Nanobody substitutions against the BrnA antitoxin

The target is the BrnA antitoxin of a type II toxin-antitoxin system from Aquamicrobium.

Target sequence: MRGKRFSVVLDPTNLWTVWDGEEETPAVFGDRVLCSLSESEACSACDVLNAIDERRRWRRPQPVSQEGLRMENVLDPEVIAKFKATGPGWQSRINEVLRAAKL

Starting nanobody, numbered sequentially along the chain: QLQLVESGGGLVQPGGSLRLSCEASGFTVSSRFMGWYRQAPGKQRELVAFISKRGKTRYADSVKGRFTISRDNAKNTVYLQMNSLRPEDTAIYYCATLLPVSPGSDEMMLYWGKGTPVTVSS

Structure prediction before any mutation:
């Protein structure tokens, strides 16, 4: 049974790190190491990263193209739904994860 | 039993250098992630640098080009060479590794030592 690449890790200061099981290091997204996060932020980032990793393996087409300039053009509808489930402010949470990325 | 012992901290003037050491016992530093964290008074503990078991290194933006993490497998020791030190580098520096919560668990926990204080001041 194949496990997820990314997981969340609690540190002794009650902050969370997204762990990259493939690299065996804290996860890096863009130029940011994903540590010292709230539980909500770490779980959301972890879900996004696992969805991206899964999509990389399957080479899925872009999920939505009618918007043309929205992040929905590059993210799977399931990823969008996961962020929506975190309640009001979900779009800002996606934006913060992506803004921290270094390309 | 697992143990991480940091040393090499002290008082240094701005622009100076220090080399921190982290001697590990109970495990081999080359077999896992090793990291340096720091905590300034009143601030959250933050990652400064890490080295993977494969030797890949990563640095916080605030220290890139000034700090270098390395390891000496024969001494089972990880180092942080800190150059061009600034007052904002003042903190307690901790060596850390990540271990399973229990054998075979997917859950990991961060372990670190008692820390070594670094003060950068005129």
């Amino acid at each position: 049974m194949r496990g997820k690449r990314f997981s969340v890790v609690l540190d002794p200061t009650n902050l969370w790190t997204v762990w990259d099981g493939e690299e065996e290091t804290p996860a890096v997204f863009g130029d940011r190491v994903l540590c010292s996060l709230s539980e909500s932020e770490a779980c959301s980032a972890c879900d996004v990263l696992n969805a991206i990793d899964e999509r990389r393996r399957w080479r899925r087409p872009q999920p939505v193209s009618q918007e043309g300039l929205r992040m929905e053009n590059v993210l799977d509808p399931e990823v969008i739904a996961k962020f929506k489930a975190t309640g009001p402010g979900w779009q800002s949470r996606i934006n913060e994860v992506l803004r921290a990325a270094k390309l | 039993q697992l143990q991480l012992v940091e040393s090499g901290g002290g008082l240094v003037q701005p622009g100076g250098s220090l080399r921190l050491s982290c001697e590990a016992s109970g495990f081999t530093v080359s077999s896992r992630f090793m990291g340096w964290y720091r905590q300034a008074p009143g601030k959250q503990r933050e990652l400064v640098a890490f080295i993977s078991k494969r030797g890949k290194t990563r640095y916080a933006d605030s220290v890139k080009g000034r700090f270098t993490i390395s390891r000496d497998n024969a001494k089972n020791t990880v180092y942080l060479q800190m150059n061009s030190l600034r007052p904002e580098d003042t903190a307690i520096y901790y060596c850390a590794t990540l271990l399973p919560v229990s054998p075979g668990s997917d859950e990991m926990m961060l372990y670190w030592g008692k820390g070594t204080p670094v003060t950068v001041s005129s």

All structures and binding effects here are computed, and confirming them would take experiments.

Candidate 1 makes F33→E and R58→Y in the starting nanobody and is predicted to bind far worse. Binder F33, in CDR1, lies against target W19 and P26, and binder R58, in CDR2, against target V28. The variant cannot be placed reliably on the target. A carboxylate would be a poor partner for those nonpolar rings, but the two effects cannot be separated.

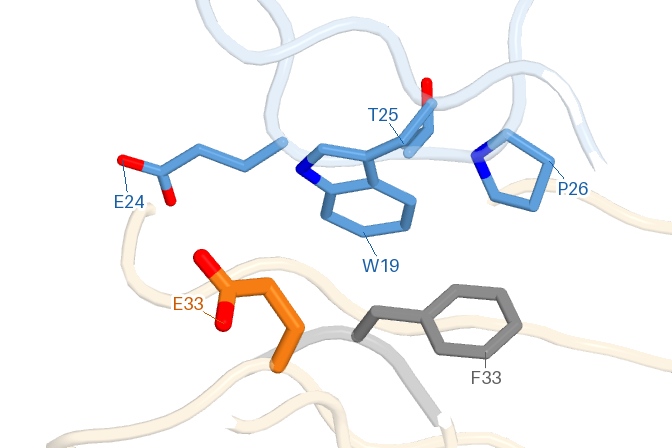
F33→E beside target W19, T25 and P26, with the old side chain gray, the new one orange and target residues blue. These views use one predicted model apiece and draw its polar contacts as dashes; the text follows the consensus of the predictions, so the two can differ.

Candidate 2, F33→M alone, is predicted to bind more weakly than the start. No dependable model of the complex emerges. Methionine is hydrophobic but flexible, which suggests that target W19 and P26 prefer the flat, rigid face of a ring.

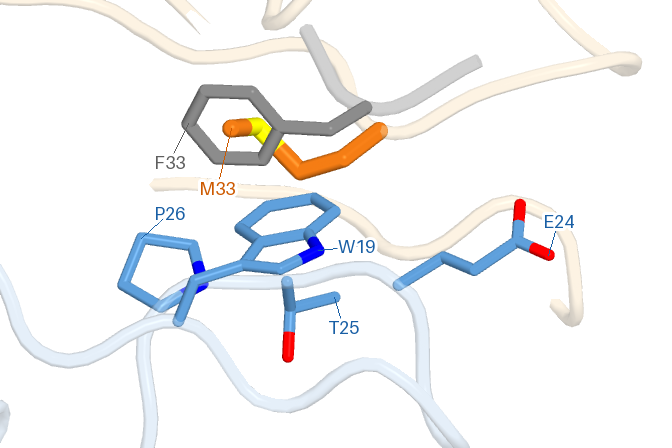
F33→M beside target W19, T25 and P26.

Candidate 3 carries M108→K in CDR3 and is predicted to bind better, becoming the running best. Both side chains only graze target V9, so the local contacts do not explain the gain. Nearby, binder M109 now rests against target L10 and binder L110 forms a backbone-to-backbone hydrogen bond with it, while in CDR2 R58 reaches target V33. The benefit may come from how the loop settles.

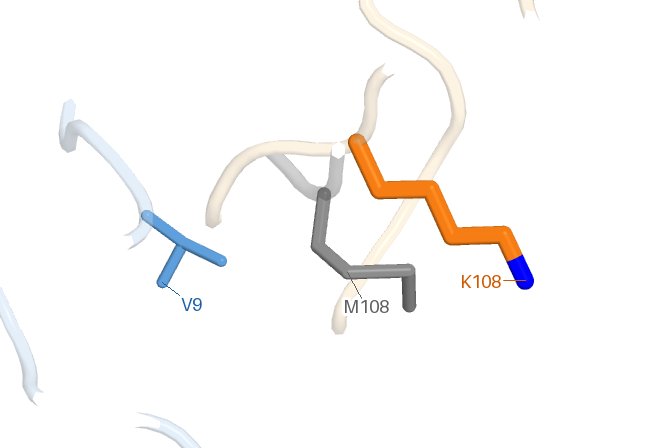
M108→K near target V9.

Candidate 4 adds S31→R in CDR1, and predicted binding is essentially unchanged. Neither side chain keeps a steady contact with the target, so the new charge has no evident partner. The substitution is not kept.

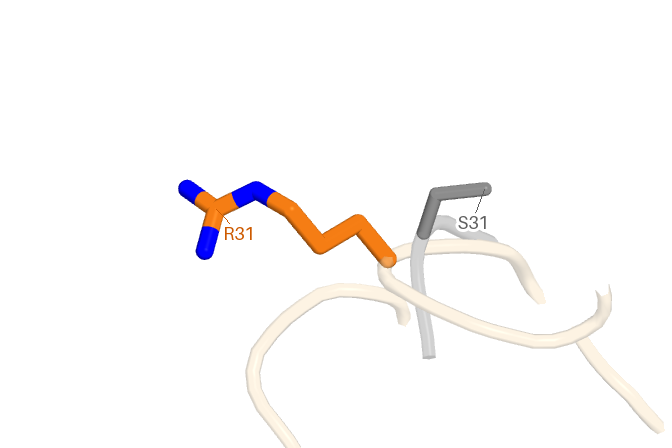
S31→R, with no target residue close enough to draw.

Candidate 5 pairs S52→T with L98→N and is predicted to bind much more weakly than the running best. Binder S52 only brushes target T25, whereas L98, in CDR3, sits against target V9 and W19. The variant has no trustworthy bound structure. A short polar amide on that hydrophobic patch is the likelier cause, though neither substitution is tested alone.

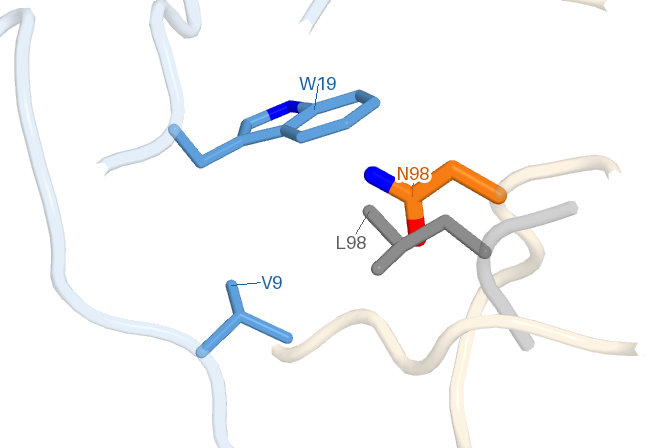
L98→N beside target V9 and W19.

With L110→R, candidate 6 is predicted to bind worse. This CDR3 leucine leans on target D11 while its backbone bonds to target L10. Arginine might be expected to pair with the aspartate, but the complex is too uncertain to show any such pairing. A nearby opposite charge does not guarantee a gain.

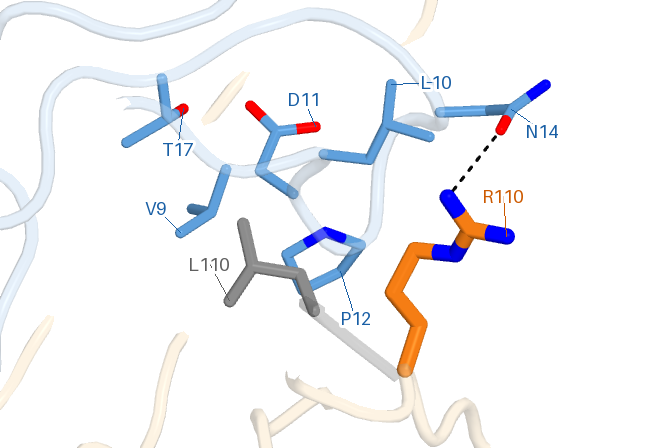
L110→R among target V9, L10, D11 and P12.

Candidate 7 makes L98→Y and is predicted to bind far more tightly. Tyrosine keeps the leucine's contacts with target V9 and W19 and adds hydrogen bonds to target D11 and T17. It appears to suit a mixed site, with its ring on the hydrophobic surface and its hydroxyl at the polar edge. Binder F50 shifts from target P26 to V28, and binder K108 and L110 reach target W19 and P12, respectively. Binder F33 leaves target W19, and binder R45 loses a backbone hydrogen bond to target S36. The running best now carries Y98 and K108.

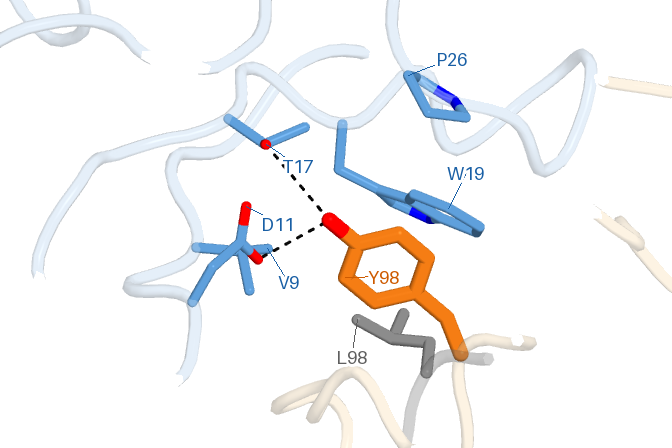
L98→Y among target V9, D11, T17 and W19.

Candidate 8 combines F33→M and Y98→Q and is predicted to bind far worse. It removes the binder ring lying on target T25 and P26 along with the one lying on target V9 and W19, and the new contacts cannot be modelled with confidence. F33→M is already unfavorable in candidate 2, and glutamine probably adds to the cost by lacking tyrosine's broad surface.

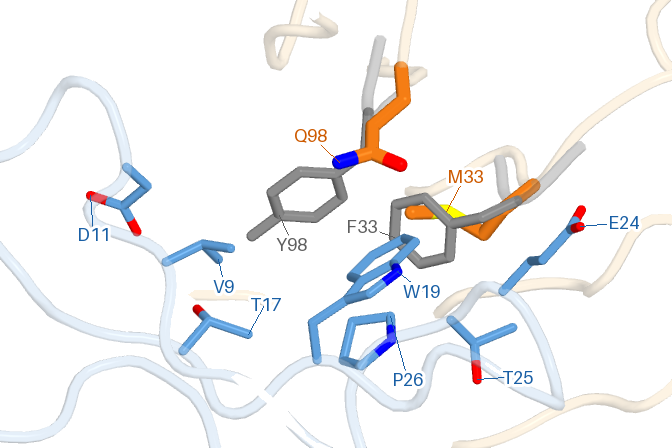
Y98→Q and F33→M with target V9, D11, T17, W19, T25 and P26.

For candidate 9, F33→N, the prediction is much weaker binding. Binder F33 covers target T25 and P26 in the running best, and with asparagine no reliable complex is found. A small polar side chain is presumably a poor match for proline's nonpolar ring.

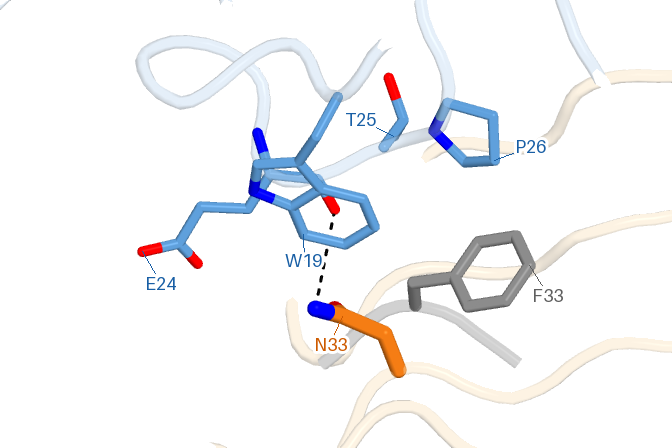
F33→N beside target W19, T25 and P26.

Candidate 10 reverses a CDR2 charge with R54→E and is predicted to bind about as well as the running best. A salt bridge to target E23 gives way to neighboring negative charges. That this costs so little suggests the bridge is worth little, perhaps because water screens it. The running best keeps R54.

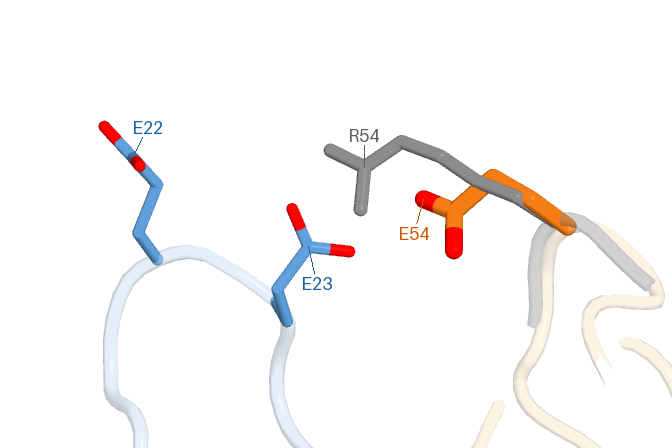
R54→E near target E22 and E23.

Candidate 11, L110→H, is predicted to bind far more weakly. Histidine still touches target D11 and P12 and even adds a hydrogen bond to D11. Binder F33, R45 and Y98 gain contact with target W19, T13 and T17, respectively. Against this, binder K56 loses its salt bridge to target E23 and binder W112 leaves target T13. These exchanges do not clearly account for so large a drop.

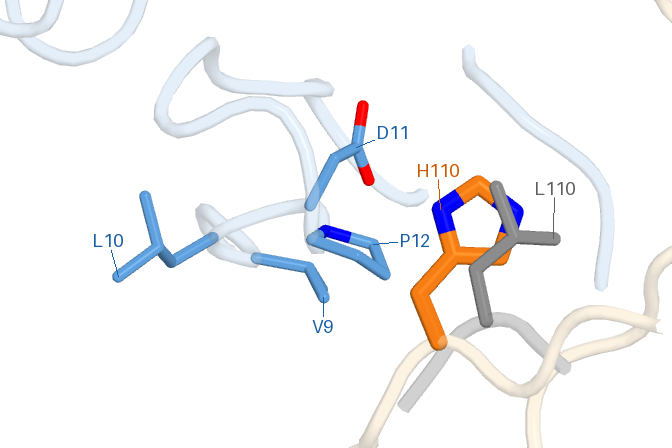
L110→H among target V9, L10, D11 and P12.

Candidate 12 introduces R54→Y and R58→W and is predicted to bind more tightly. Binder Y54 rests against target E23 in place of the salt bridge. Where arginine touches target V28, binder W58 spans target V28 and V33 and hydrogen bonds to the backbone of target D31, although binder F50 gives up its contact with V33. An indole plausibly suits this site, offering a broad face to the valines and an NH to the backbone, but the gain belongs to the pair. Both join Y98 and K108 in the running best.

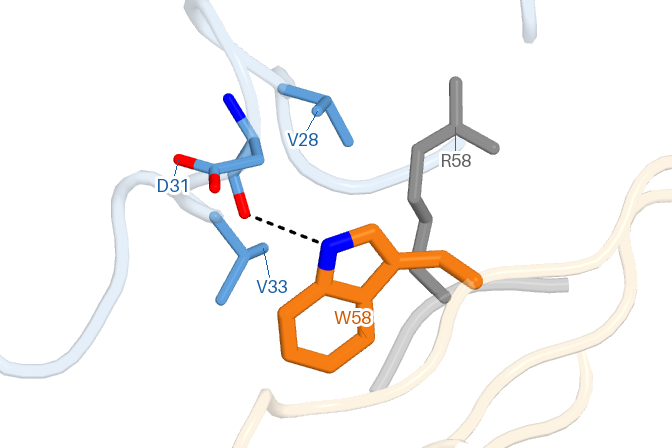
R58→W with target V28, D31 and V33.

Candidate 13 makes L110→I and is predicted to bind worse. The side chain's contact moves from target D11 to P12. Binder Q44 picks up target L15, and binder K56 loses its bridge to target E23. Because isoleucine matches leucine in size and differs in branching, shape seems to matter here.

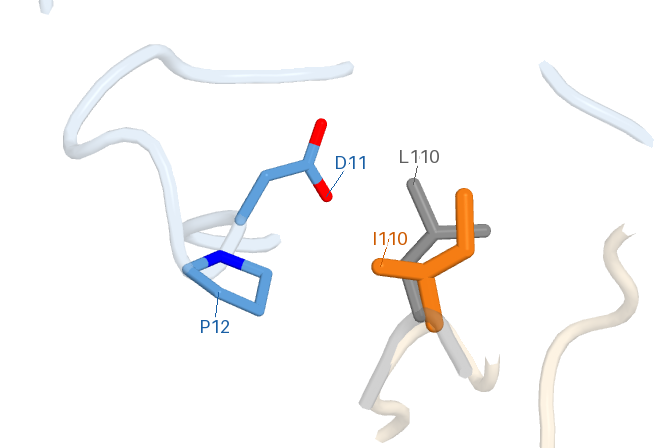
L110→I beside target D11 and P12.

With Y98→I, candidate 14 is predicted to bind more weakly. Isoleucine still meets target V9 and W19 but has no hydroxyl for target D11 and T17. Among other shifts, binder W58 loses its hydrogen bond to target D31, and binder F33 replaces K108 against target W19. Hydrophobic contact appears to supply only part of what tyrosine offers.

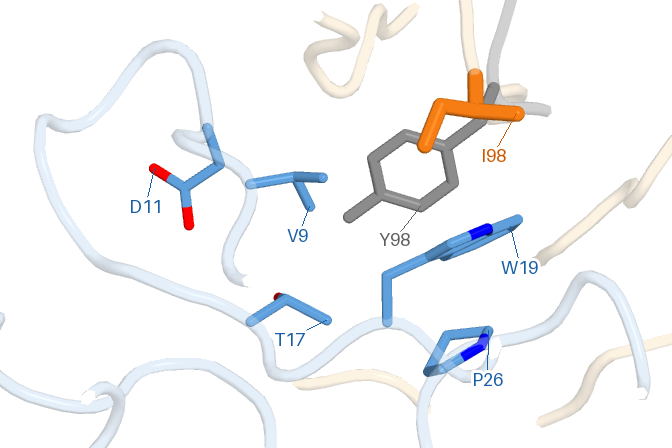
Y98→I among target V9, D11, T17 and W19.

Candidate 15 restores the starting residue through Y98→L and is predicted to bind worse. Contact with target V9 and W19 survives, while the hydrogen bonds to target D11 and T17 disappear. Binder W58 again loses its bond to target D31, and binder K108 its contact with target W19, so tyrosine may also help position other parts of the interface.

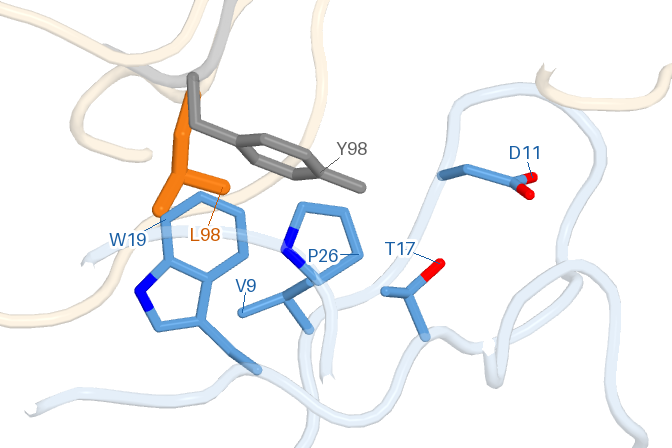
Y98→L among target V9, D11, T17 and W19.

Candidate 16 joins S52→Y to Y98→G and is predicted to bind far worse. Binder Y52 makes fuller contact with target E23 and T25 than serine does, but its neighbors K53, Y54 and K56 lose interactions with target E23 or E24. Binder G98 scarcely reaches target W19 and keeps none of tyrosine's other contacts. Emptying that site is probably costly, and crowding in CDR2 may contribute.

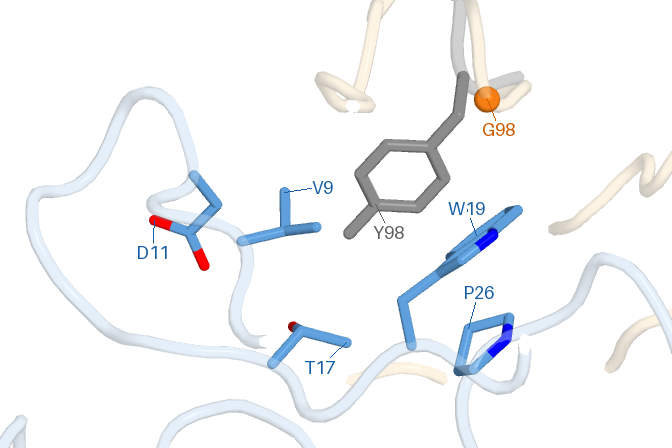
Y98→G among target V9, D11, T17 and W19.

Candidate 17, with W58→L and L110→K, is predicted to bind much more weakly. It removes the indole that engages target V28, V33 and D31 and the leucine beside target D11. The resulting complex is too uncertain to read. The outcome agrees with the other replacements of binder L110, though either substitution could contribute.

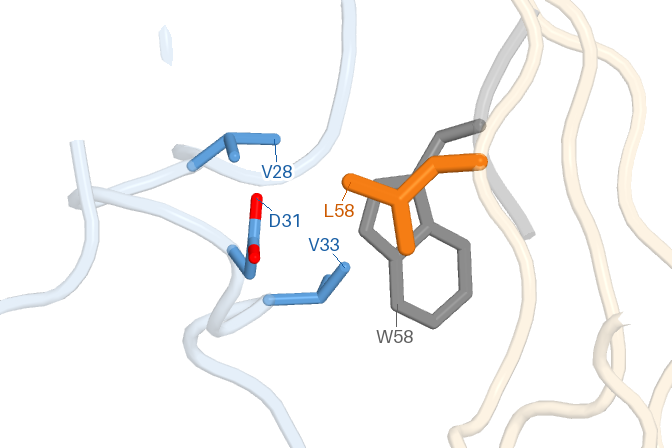
W58→L with target V28, D31 and V33.

Candidate 18, with W58→L and Y98→K, is predicted to bind worse. Binder L58 still touches target V28 and V33, and binder K98 lies against target V9 and W19, presumably through its hydrocarbon stem. The hydrogen bonds to target D31, D11 and T17 are gone. Their loss is a plausible cause, although surrounding contacts also shift and the two substitutions are not separated.

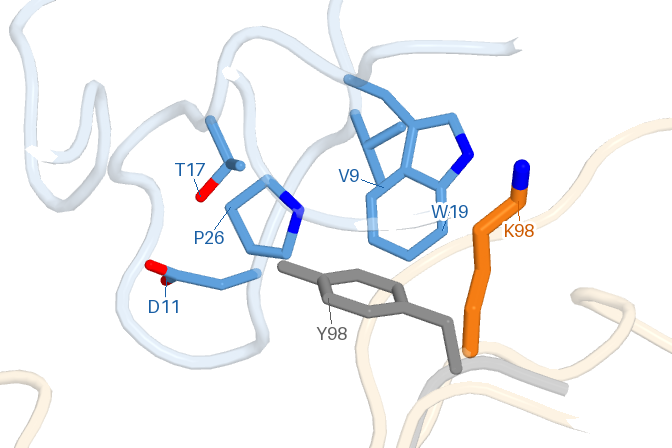
Y98→K among target V9, D11, T17 and W19.

The best design overall is candidate 12. It carries R54→Y, R58→W, L98→Y and M108→K, has a confidently modelled interface, and is predicted to bind far better than the start.

Final sequence: QLQLVESGGGLVQPGGSLRLSCEASGFTVSSRFMGWYRQAPGKQRELVAFISKYGKTWYADSVKGRFTISRDNAKNTVYLQMNSLRPEDTAIYYCATYLPVSPGSDEKMLYWGKGTPVTVSS

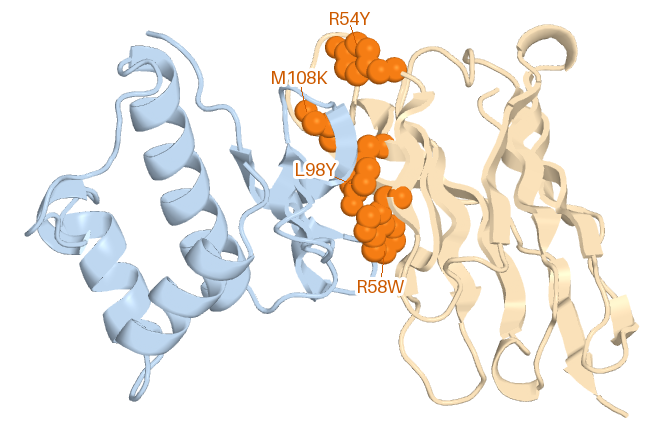
The final complex, with the target pale blue, the binder pale orange and the side chains that differ from the start as orange spheres.

Against this target, the predictions favor aromatic side chains that cover nonpolar surface and, where a partner is within reach, also form hydrogen bonds. The clearest case is tyrosine at binder position 98, which lies on target V9 and W19 and bonds to target D11 and T17. Phenylalanine is preferred at binder position 33, over target T25 and P26. Tryptophan at binder position 58, across target V28 and V33, is favored together with tyrosine at 54. Leucine outperforms every alternative tried at binder position 110, and lysine is preferred to methionine at 108, possibly for indirect reasons.

The predictions argue against giving up the rings at binder positions 33 and 98, even for hydrophobic side chains, and against charged, polar or differently branched residues at 110. They give little reason to pursue charge matching alone: reversing the charge at binder position 54 makes little difference, and placing arginine at 110, near target D11, is predicted to weaken binding.